A histidine sits on a helix of the target, a two-component transcriptional regulator from Pseudomonadota, offering a ring that can both pack against other side chains and form hydrogen bonds. Around it lie aromatic residues, prolines and several arginines, and this was the surface covered by the starting binder, an antibody Fv.

Target sequence: MDTLTLDPSSHRVTVDGEALEMGPTEFRLLHFFMTHPERVYSRSQLLDRVWGRNTYVEERTVDVHILRLRKVLAPSGCDRFVQTVRGAGYRFSLQA

Starting design: VH: EVTLKESGPALVKPTQTLTLTCTFSGFPFDDENDYVGWIRQPPGKALEWLANIYGDDSKRYNPSLKNRLTISKDTSKNQVVLTMTNMDPVDTATYYCARGYFDLIEVWGQGTMVTVSS VL: DIQMTQSPSSLSASVGDRVTITCLASEDIFSPVAWYQQKPGKAPKLLIYANKFKVSGVPSRFSGSGSGTDYTLTISSLQPEDFATYYCQQNESDPLTFGGGTKVEIK

Predicted starting complex, target first:
């Protein structure tokens, strides 16, 4: 029922038309995931793609921000789209 | 609201250097994943990517054209500048600047037509 | 470089027809495909990102699908305002490459 939407022109994220507030790192993670769905990304791949060329960010930092992103999405139930693939990393899927 | 507008000469002669300016607004351009890029389209033909410049000043160029292209930015003026050397009639096209994030081109300017002719 | 082979290069169809446009990637791609609509004399406009997700305001008659090498854009019931050229674009790796375009004309 809840429709999670990213507007590429404004970078506005909404659930059923209501704005969703999040920190900058959670936004970058969500934007990356929503534009690259269904693919499993390891923690090291997510560091490279989302944190980019920043030095000294540890892989466990990815897990912290995944948790924060899930918290932001949880009231709508959209946290279900951020999936853990055990032993491999994380995947985003807007399956129904 | 994100806007981008291209400016530059409508006509250049063969061998001259083309300089195009993209003036943008509506985004801070300070995230290393944010970029302004240039894409061209010859009349009636497909789109061809030219170059990107990112918020951290990193740059990527189309390998087939990299010897002819230089991209730069002046964030205090909200401008991105593309230069292309040794223009030839085959370079006649509409030149677009565009804003993107990560790998997705999100917003396009209106384009500026550049004709290369004697 | 990844090439996107788009077909057909042009088509002519009646209002209400179902239209299908395809892009074939030169190798398996995992990163999603974007689709752009370009009306005559205008800049391209992002229509679909990540294979199937419509930008806000895009009519429900537009849908995208695909995986691997095969990607499609479908217009389920063609309308007069859909007269345009459509481009696919891969974002798996640099250089970014576009399909050759499909010009859709309304009979």
């Amino acid at each position: 029922m809840d429709t999670l939407t990213l507007d590429p022109s404004s970078h506005r994220v909404t659930v059923d038309g209501e704005a969703l507030e999040m920190g900058p790192t959670e936004f970058r993670l969500l934007h990356f995931f929503m534009t690259h769905p269904e693919r499993v990304y390891s923690r090291s791949q997510l560091l490279d793609r989302v944190w980019g060329r920043n030095t000294y960010v540890e892989e466990r930092t990815v897990d912290v921000h995944i948790l924060r992103l899930r918290k932001v999405l949880a009231p709508s139930g959209c946290d279900r789209f951020v999936q853990t693939v055990r032993g491999a990393g994380y995947r985003f899927s807007l399956q129904a | 609201e994100v806007t981008l507008k291209e400016s530059g000469p409508a006509l250049v002669k063969p061998t001259q250097t083309l300089t195009l300016t993209c003036t943008f607004s509506g985004f801070p351009f300070d995230d290393e994943n944010d970029y302004v890029g240039w894409i061209r389209q010859p009349p009636g033909k497909a789109l061809e990517w030219l170059a990107n410049i990112y918020g951290d000043d990193s740059k990527r160029y189309n390998p087939s054209l990299k010897n002819r292209l230089t991209i730069s930015k002046d964030t205090s003026k909200n401008q991105v500048v593309l230069t292309m050397t040794n223009m030839d009639p085959v370079d006649t096209a509409t030149y677009y600047c565009a804003r993107g994030y990560f790998d997705l081109i999100e917003v396009w300017g209106q384009g500026t037509m550049v004709t290369v002719s004697s | 470089d990844i090439q996107m082979t788009q077909s057909p290069s042009s088509l002519s169809a009646s209002v209400g027809d179902r239209v299908t446009i395809t892009c074939l990637a030169s190798e398996d791609i995992f990163s999603p495909v974007a689709w752009y609509q370009q009306k005559p004399g205008k800049a391209p406009k992002l229509l679909i990102y990540a294979n199937k997700f419509k930008v806000s305001g895009v009519p429900s008659r537009f849908s995208g699908s695909g995986s691997g090498t095969d990607y499609t854009l479908t217009i389920s019931s063609l309308q007069p305002e859909d007269f345009a050229t459509y481009y696919c674009q891969q974002n798996e790796s640099d250089p970014l490459t576009f399909g050759g375009g499909t010009k859709v004309e309304i009979k």

All structures and outcomes here were computationally predicted rather than measured. The prefixes H: and L: mark the binder's heavy and light chains, unprefixed residues belong to the target, and numbering is sequential along each chain.

In the starting model, that histidine, H31, met H:Y101, H:F102 and H:E106 of the CDR-H3 loop, while H:D103 formed a salt bridge with R49. The light chain covered P8 and the stretch from T35 to R39. This design was the first lead.

## Variant 1: H:F102H and L:P32S

With H:F102H in CDR-H3 and L:P32S in CDR-L1, the modelled interface improved. The phenylalanine had rested against R28, H31, F32 and V50. Histidine let go of V50 but kept the rest, adding hydrogen bonds to H31 and the backbone of R49. A ring with polar nitrogens plausibly suits this partly polar pocket.

The serine only grazed the region around H36, where the proline had packed. Nearby, L:N91 gained a hydrogen bond to the T35 backbone, H:L104 reached T35 and L:F53 reached M34, while L:F30 left E38. Neither mutation can take sole credit, and both were carried forward in the current lead.

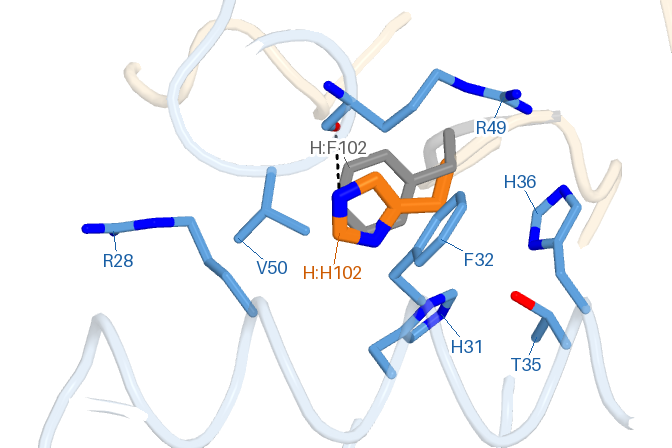
H:F102H among R28, H31, F32, R49 and V50, with the old side chain gray, the new one orange and target residues blue. Only one of the repeated predictions is pictured each time, with dashes for its possible hydrogen bonds; the text follows the consensus of the predictions, so the two can differ.

## Variant 2: H:R99N

H:R99N, at the base of CDR-H3, was predicted to be harmful. The arginine had only brushed P8, S9 and H11, and asparagine made no lasting target contact. H:E106 also lost its packing against H11, suggesting that the arginine helps position the loop.

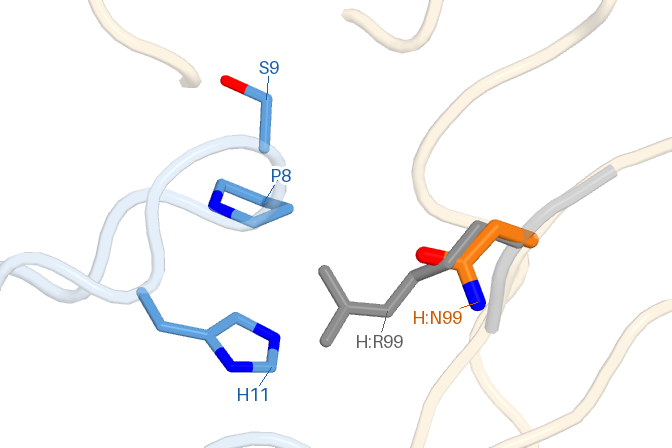
H:R99N near P8, S9 and H11.

## Variant 3: H:E106Y

H:E106Y in CDR-H3 was strongly disfavored by the calculation. Glutamate had lain against P8 and H11 while hydrogen bonding to both H11 and H31. Tyrosine kept P8 and H31 but lost H11. Packing also disappeared between H:V107 and S9, and between P8 and both L:L46 and L:Y49. A compact carboxylate can link the histidines, whereas the bulky ring probably crowded its neighbors.

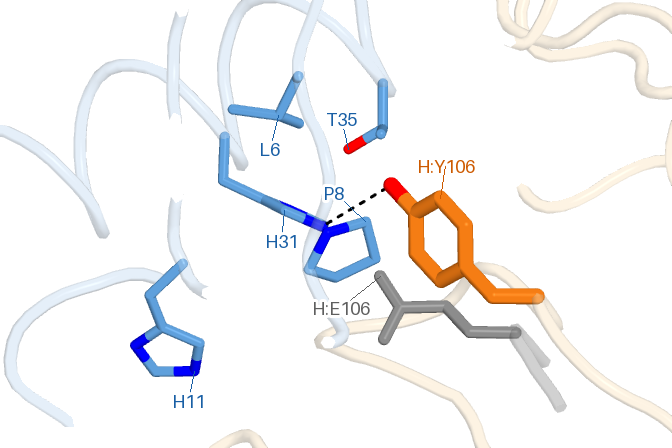
H:E106Y with P8, H11 and H31.

## Variant 4: H:R99T

After H:R99T, the modelled interface deteriorated sharply. Threonine gave up the arginine's glancing contacts, and H:H102 lost its packing with R28 and its hydrogen bond to H31. New contacts, including a salt bridge from H:E32 to R28, did not compensate. A short, branched side chain may support the loop poorly.

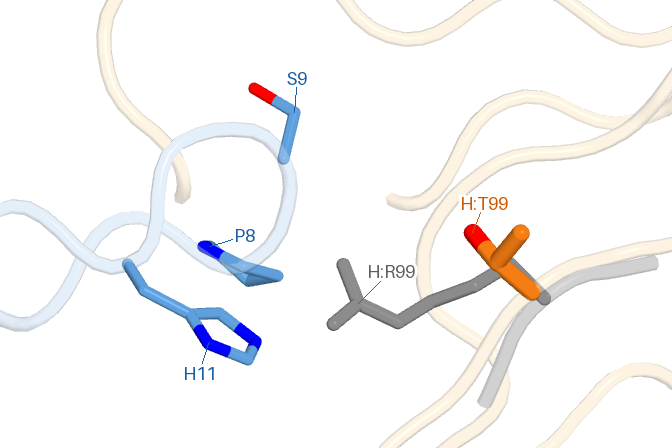
H:R99T beside P8, S9 and H11.

## Variant 5: H:E106L and L:N91H

Pairing H:E106L with L:N91H in CDR-L3 was predicted to be very harmful. Leucine still touched P8, but its hydrocarbon side chain could not hydrogen bond to H11 or H31. The new histidine leaned on T35 without the asparagine's hydrogen bonds to T35 and H36. Both sites shed polar contacts, so either could have contributed.

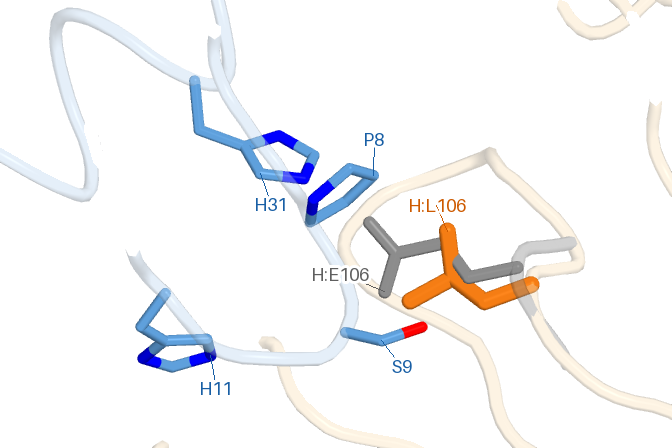
H:E106L with P8, S9, H11 and H31.

## Variant 6: H:R99L and H:E106M

H:R99L together with H:E106M was heavily disfavored by the calculation. The binder could not be placed reliably, leaving no new contacts to interpret. Hydrophobic residues had replaced charged ones at both ends of CDR-H3, including the glutamate that linked H11 and H31.

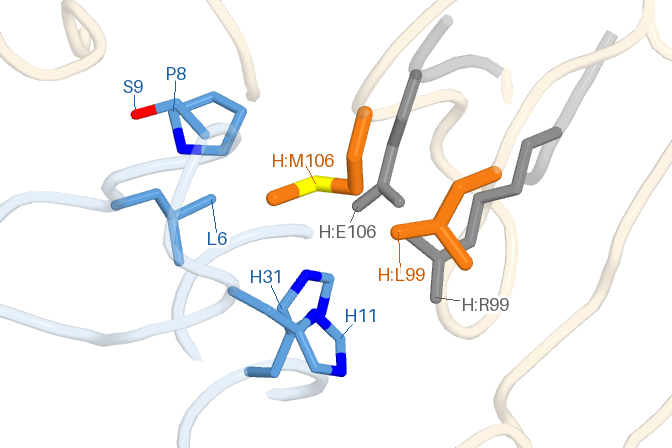
H:R99L and H:E106M near P8, S9, H11 and H31.

## Variant 7: H:E106N and L:V55M

With H:E106N and the CDR-L2 mutation L:V55M, the modelled interface deteriorated greatly. Both original residues had touched P8, but the new arrangement was too uncertain to read. Asparagine, neutral and shorter than glutamate, may not span the target's histidines, though the larger methionine could also have interfered.

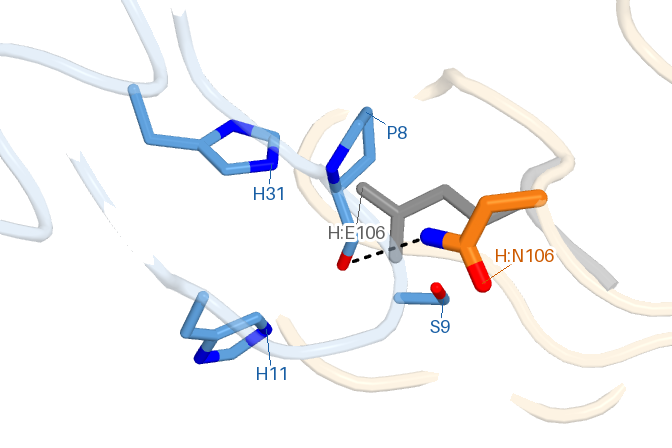
H:E106N alongside P8, S9, H11 and H31.

## Variant 8: H:Y101D

H:Y101D in CDR-H3 was predicted to do severe harm. The tyrosine had spread across H11, F27 and H31, and no trustworthy binding geometry emerged with aspartate. A small, charged group is probably a poor substitute for a broad ring on this aromatic patch.

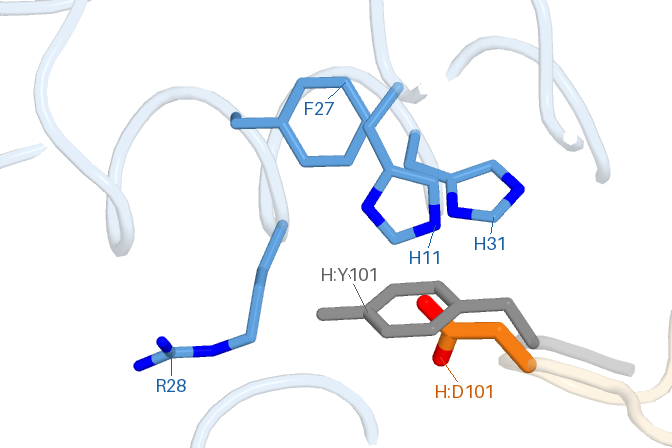
H:Y101D with H11, F27, R28 and H31.

## Variant 9: H:V107H

H:V107H, at the end of CDR-H3, was disfavored by the calculation. Histidine preserved the valine's contact with S9 and added a hydrogen bond to its backbone, while H:L104 reached P8. These gains do not explain the result, and they show that an extra hydrogen bond need not improve a design.

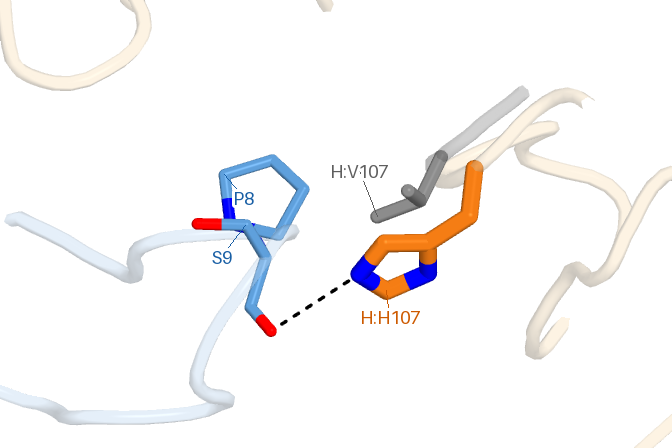
H:V107H next to P8 and S9.

## Variant 10: H:N33Q and L:S56R

Combining H:N33Q in CDR-H1 with L:S56R in CDR-L2 left the prediction essentially unchanged. The longer amide exchanged a hydrogen bond to the V50 backbone for one to the R49 backbone. The arginine, replacing a serine with no stable contact, came near the similarly charged R12. Neither mutation was kept.

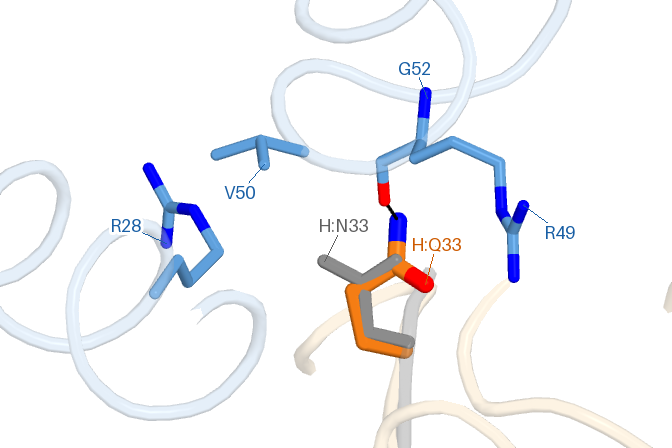
H:N33Q near R28, R49, V50 and G52.

## Variant 11: L:S32R

With L:S32R in CDR-L1, the modelled interface deteriorated. Where serine had skimmed the surface, arginine hydrogen bonded to Y41 and the backbones of H36 and P37. However, it also pressed against the positively charged R39, and L:N91 lost its hydrogen bonds to T35 and H36. Repulsion and a disturbed neighbor may have outweighed the gains.

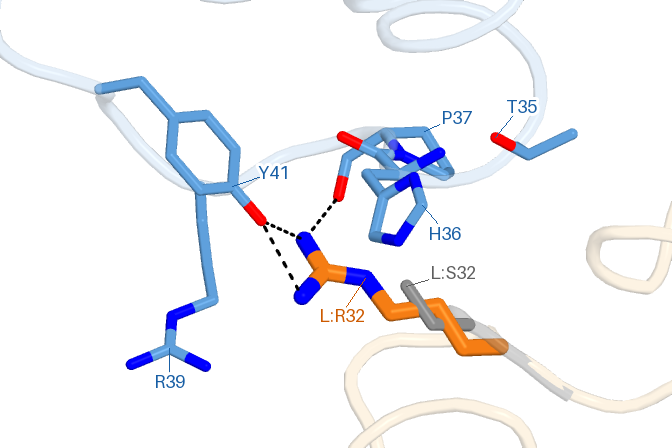
L:S32R among T35, H36, P37, R39 and Y41.

## Variant 12: L:Y49F

The framework mutation L:Y49F was predicted to be harmless, but brought no gain. Removing the hydroxyl replaced a hydrogen bond to the backbone of target residue L6 with simple packing, and the ring stayed against P8 and T35. The ring therefore seems to matter more than the hydroxyl. The current lead retained tyrosine.

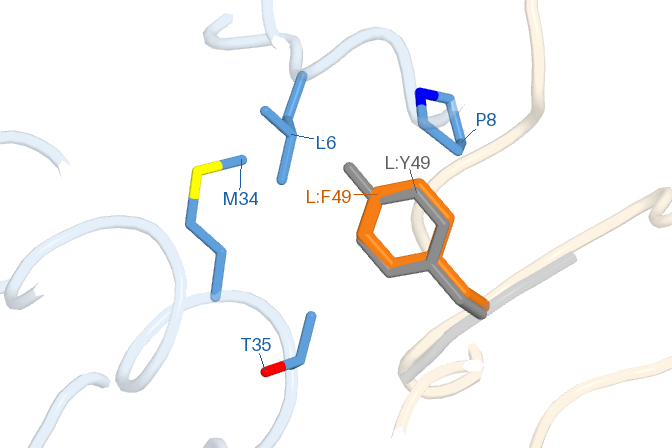
L:Y49F with target residues L6, P8, M34 and T35.

## Variant 13: L:S56R

On its own, L:S56R made no appreciable difference to the calculation and was not adopted. This time the arginine formed a salt bridge with D7, which the serine had not engaged. Such pairs at an interface's edge may gain little because water competes for both charges.

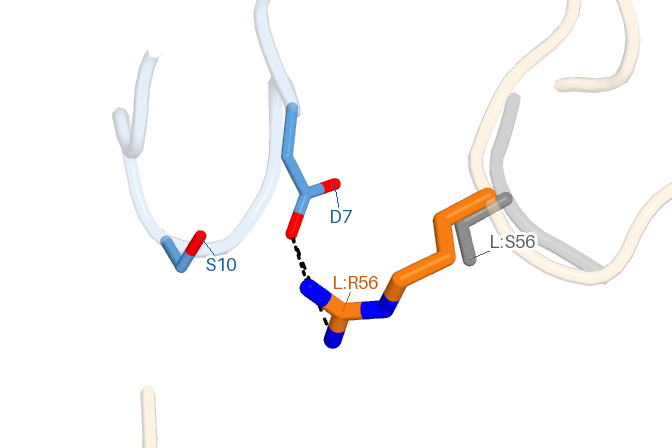
L:S56R near D7 and S10.

## Variant 14: H:R60Q

H:R60Q in CDR-H2 was predicted to be neutral. The arginine had sat near R53, another positive charge, and glutamine made no persistent contact. Any repulsion relieved was apparently minor, and the current lead stood.

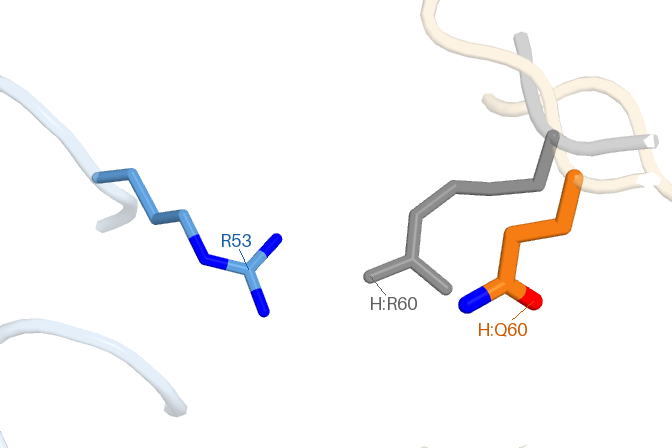
H:R60Q and the target's R53.

## Variant 15: H:Y101L and L:F30N

H:Y101L with the CDR-L1 mutation L:F30N was disfavored by the calculation. Leucine held on to H31 but lost the tyrosine's contacts with H11 and F27. Asparagine still lay against R39, as phenylalanine had, while L:N91 lost its hydrogen bonds to T35 and H36. Reduced aromatic surface is a plausible cause, although the mutations' effects cannot be separated.

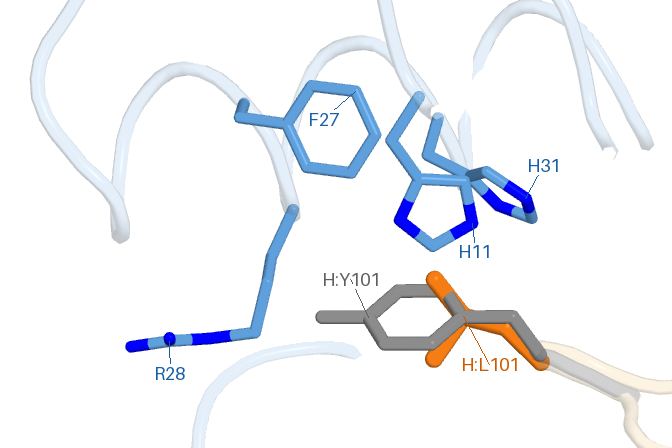
H:Y101L beside H11, F27, R28 and H31.

## Variant 16: L:N91Y

L:N91Y in CDR-L3 was favored by the calculation. Tyrosine maintained a hydrogen bond to the T35 backbone and, while the bond to H36 went, settled against both T35 and H36. H:D103 also gained packing with H36. Farther away, H:N33 moved its hydrogen bond from the backbone of V50 to that of R49, H:D31 lost a salt bridge with R28, and H:Y101 left F27. Fuller packing around T35 and H36 probably outweighed those losses, and the mutation was kept.

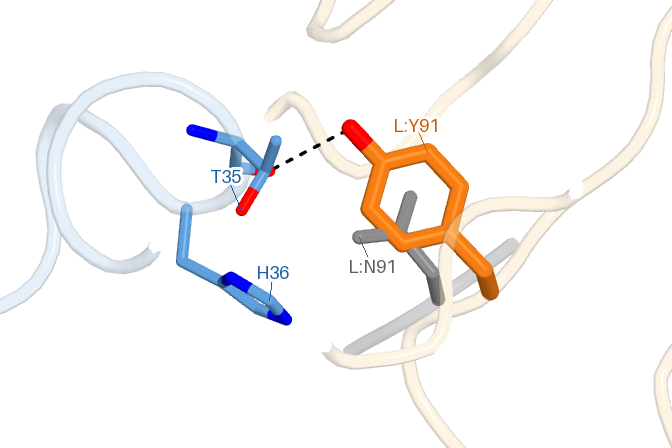
L:N91Y with T35 and H36.

## The resulting design

Variant 16 was the best design overall. It carried H:F102H, L:P32S and L:N91Y, and its confidently modelled interface was greatly improved over the start.

Final design: VH: EVTLKESGPALVKPTQTLTLTCTFSGFPFDDENDYVGWIRQPPGKALEWLANIYGDDSKRYNPSLKNRLTISKDTSKNQVVLTMTNMDPVDTATYYCARGYHDLIEVWGQGTMVTVSS VL: DIQMTQSPSSLSASVGDRVTITCLASEDIFSSVAWYQQKPGKAPKLLIYANKFKVSGVPSRFSGSGSGTDYTLTISSLQPEDFATYYCQQYESDPLTFGGGTKVEIK

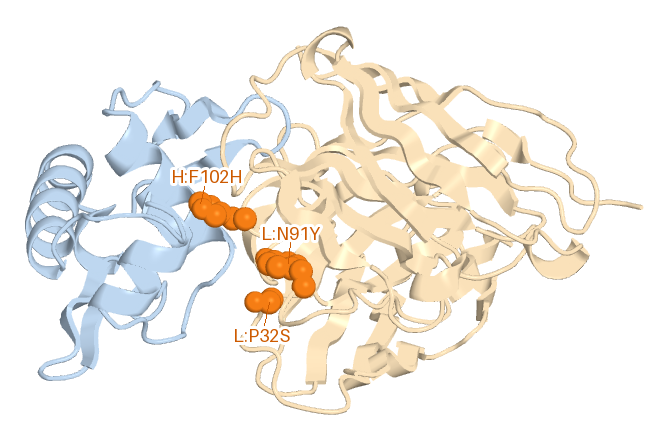
The whole final complex, with the target pale blue, the binder pale orange and the side chains that differ from the start as orange spheres.

## What this target wants from a binder

The predictions favored an interface built around CDR-H3: a broad aromatic ring at H:101 against H11 and H31, and a glutamate at H:106 hydrogen bonding to both. A polar ring at H:102 and a small serine at L:32 were favored as a pair, and tyrosine at L:91 suited T35 and H36. Acidic H:D103 and L:E92 met R49 and R39, although neither was varied.

The calculations argued against replacing H:E106 or H:Y101, and against replacing H:R99 despite its scant direct contact. They also disfavored histidine in place of the compact H:V107, and a long, positive side chain at L:32 beside R39. Changing the charge at L:56 or H:60, or removing the hydroxyl at L:49, mattered little. Overall, the predictions favored close-fitting rings that can also hydrogen bond, with the network around H11 and H31 left intact.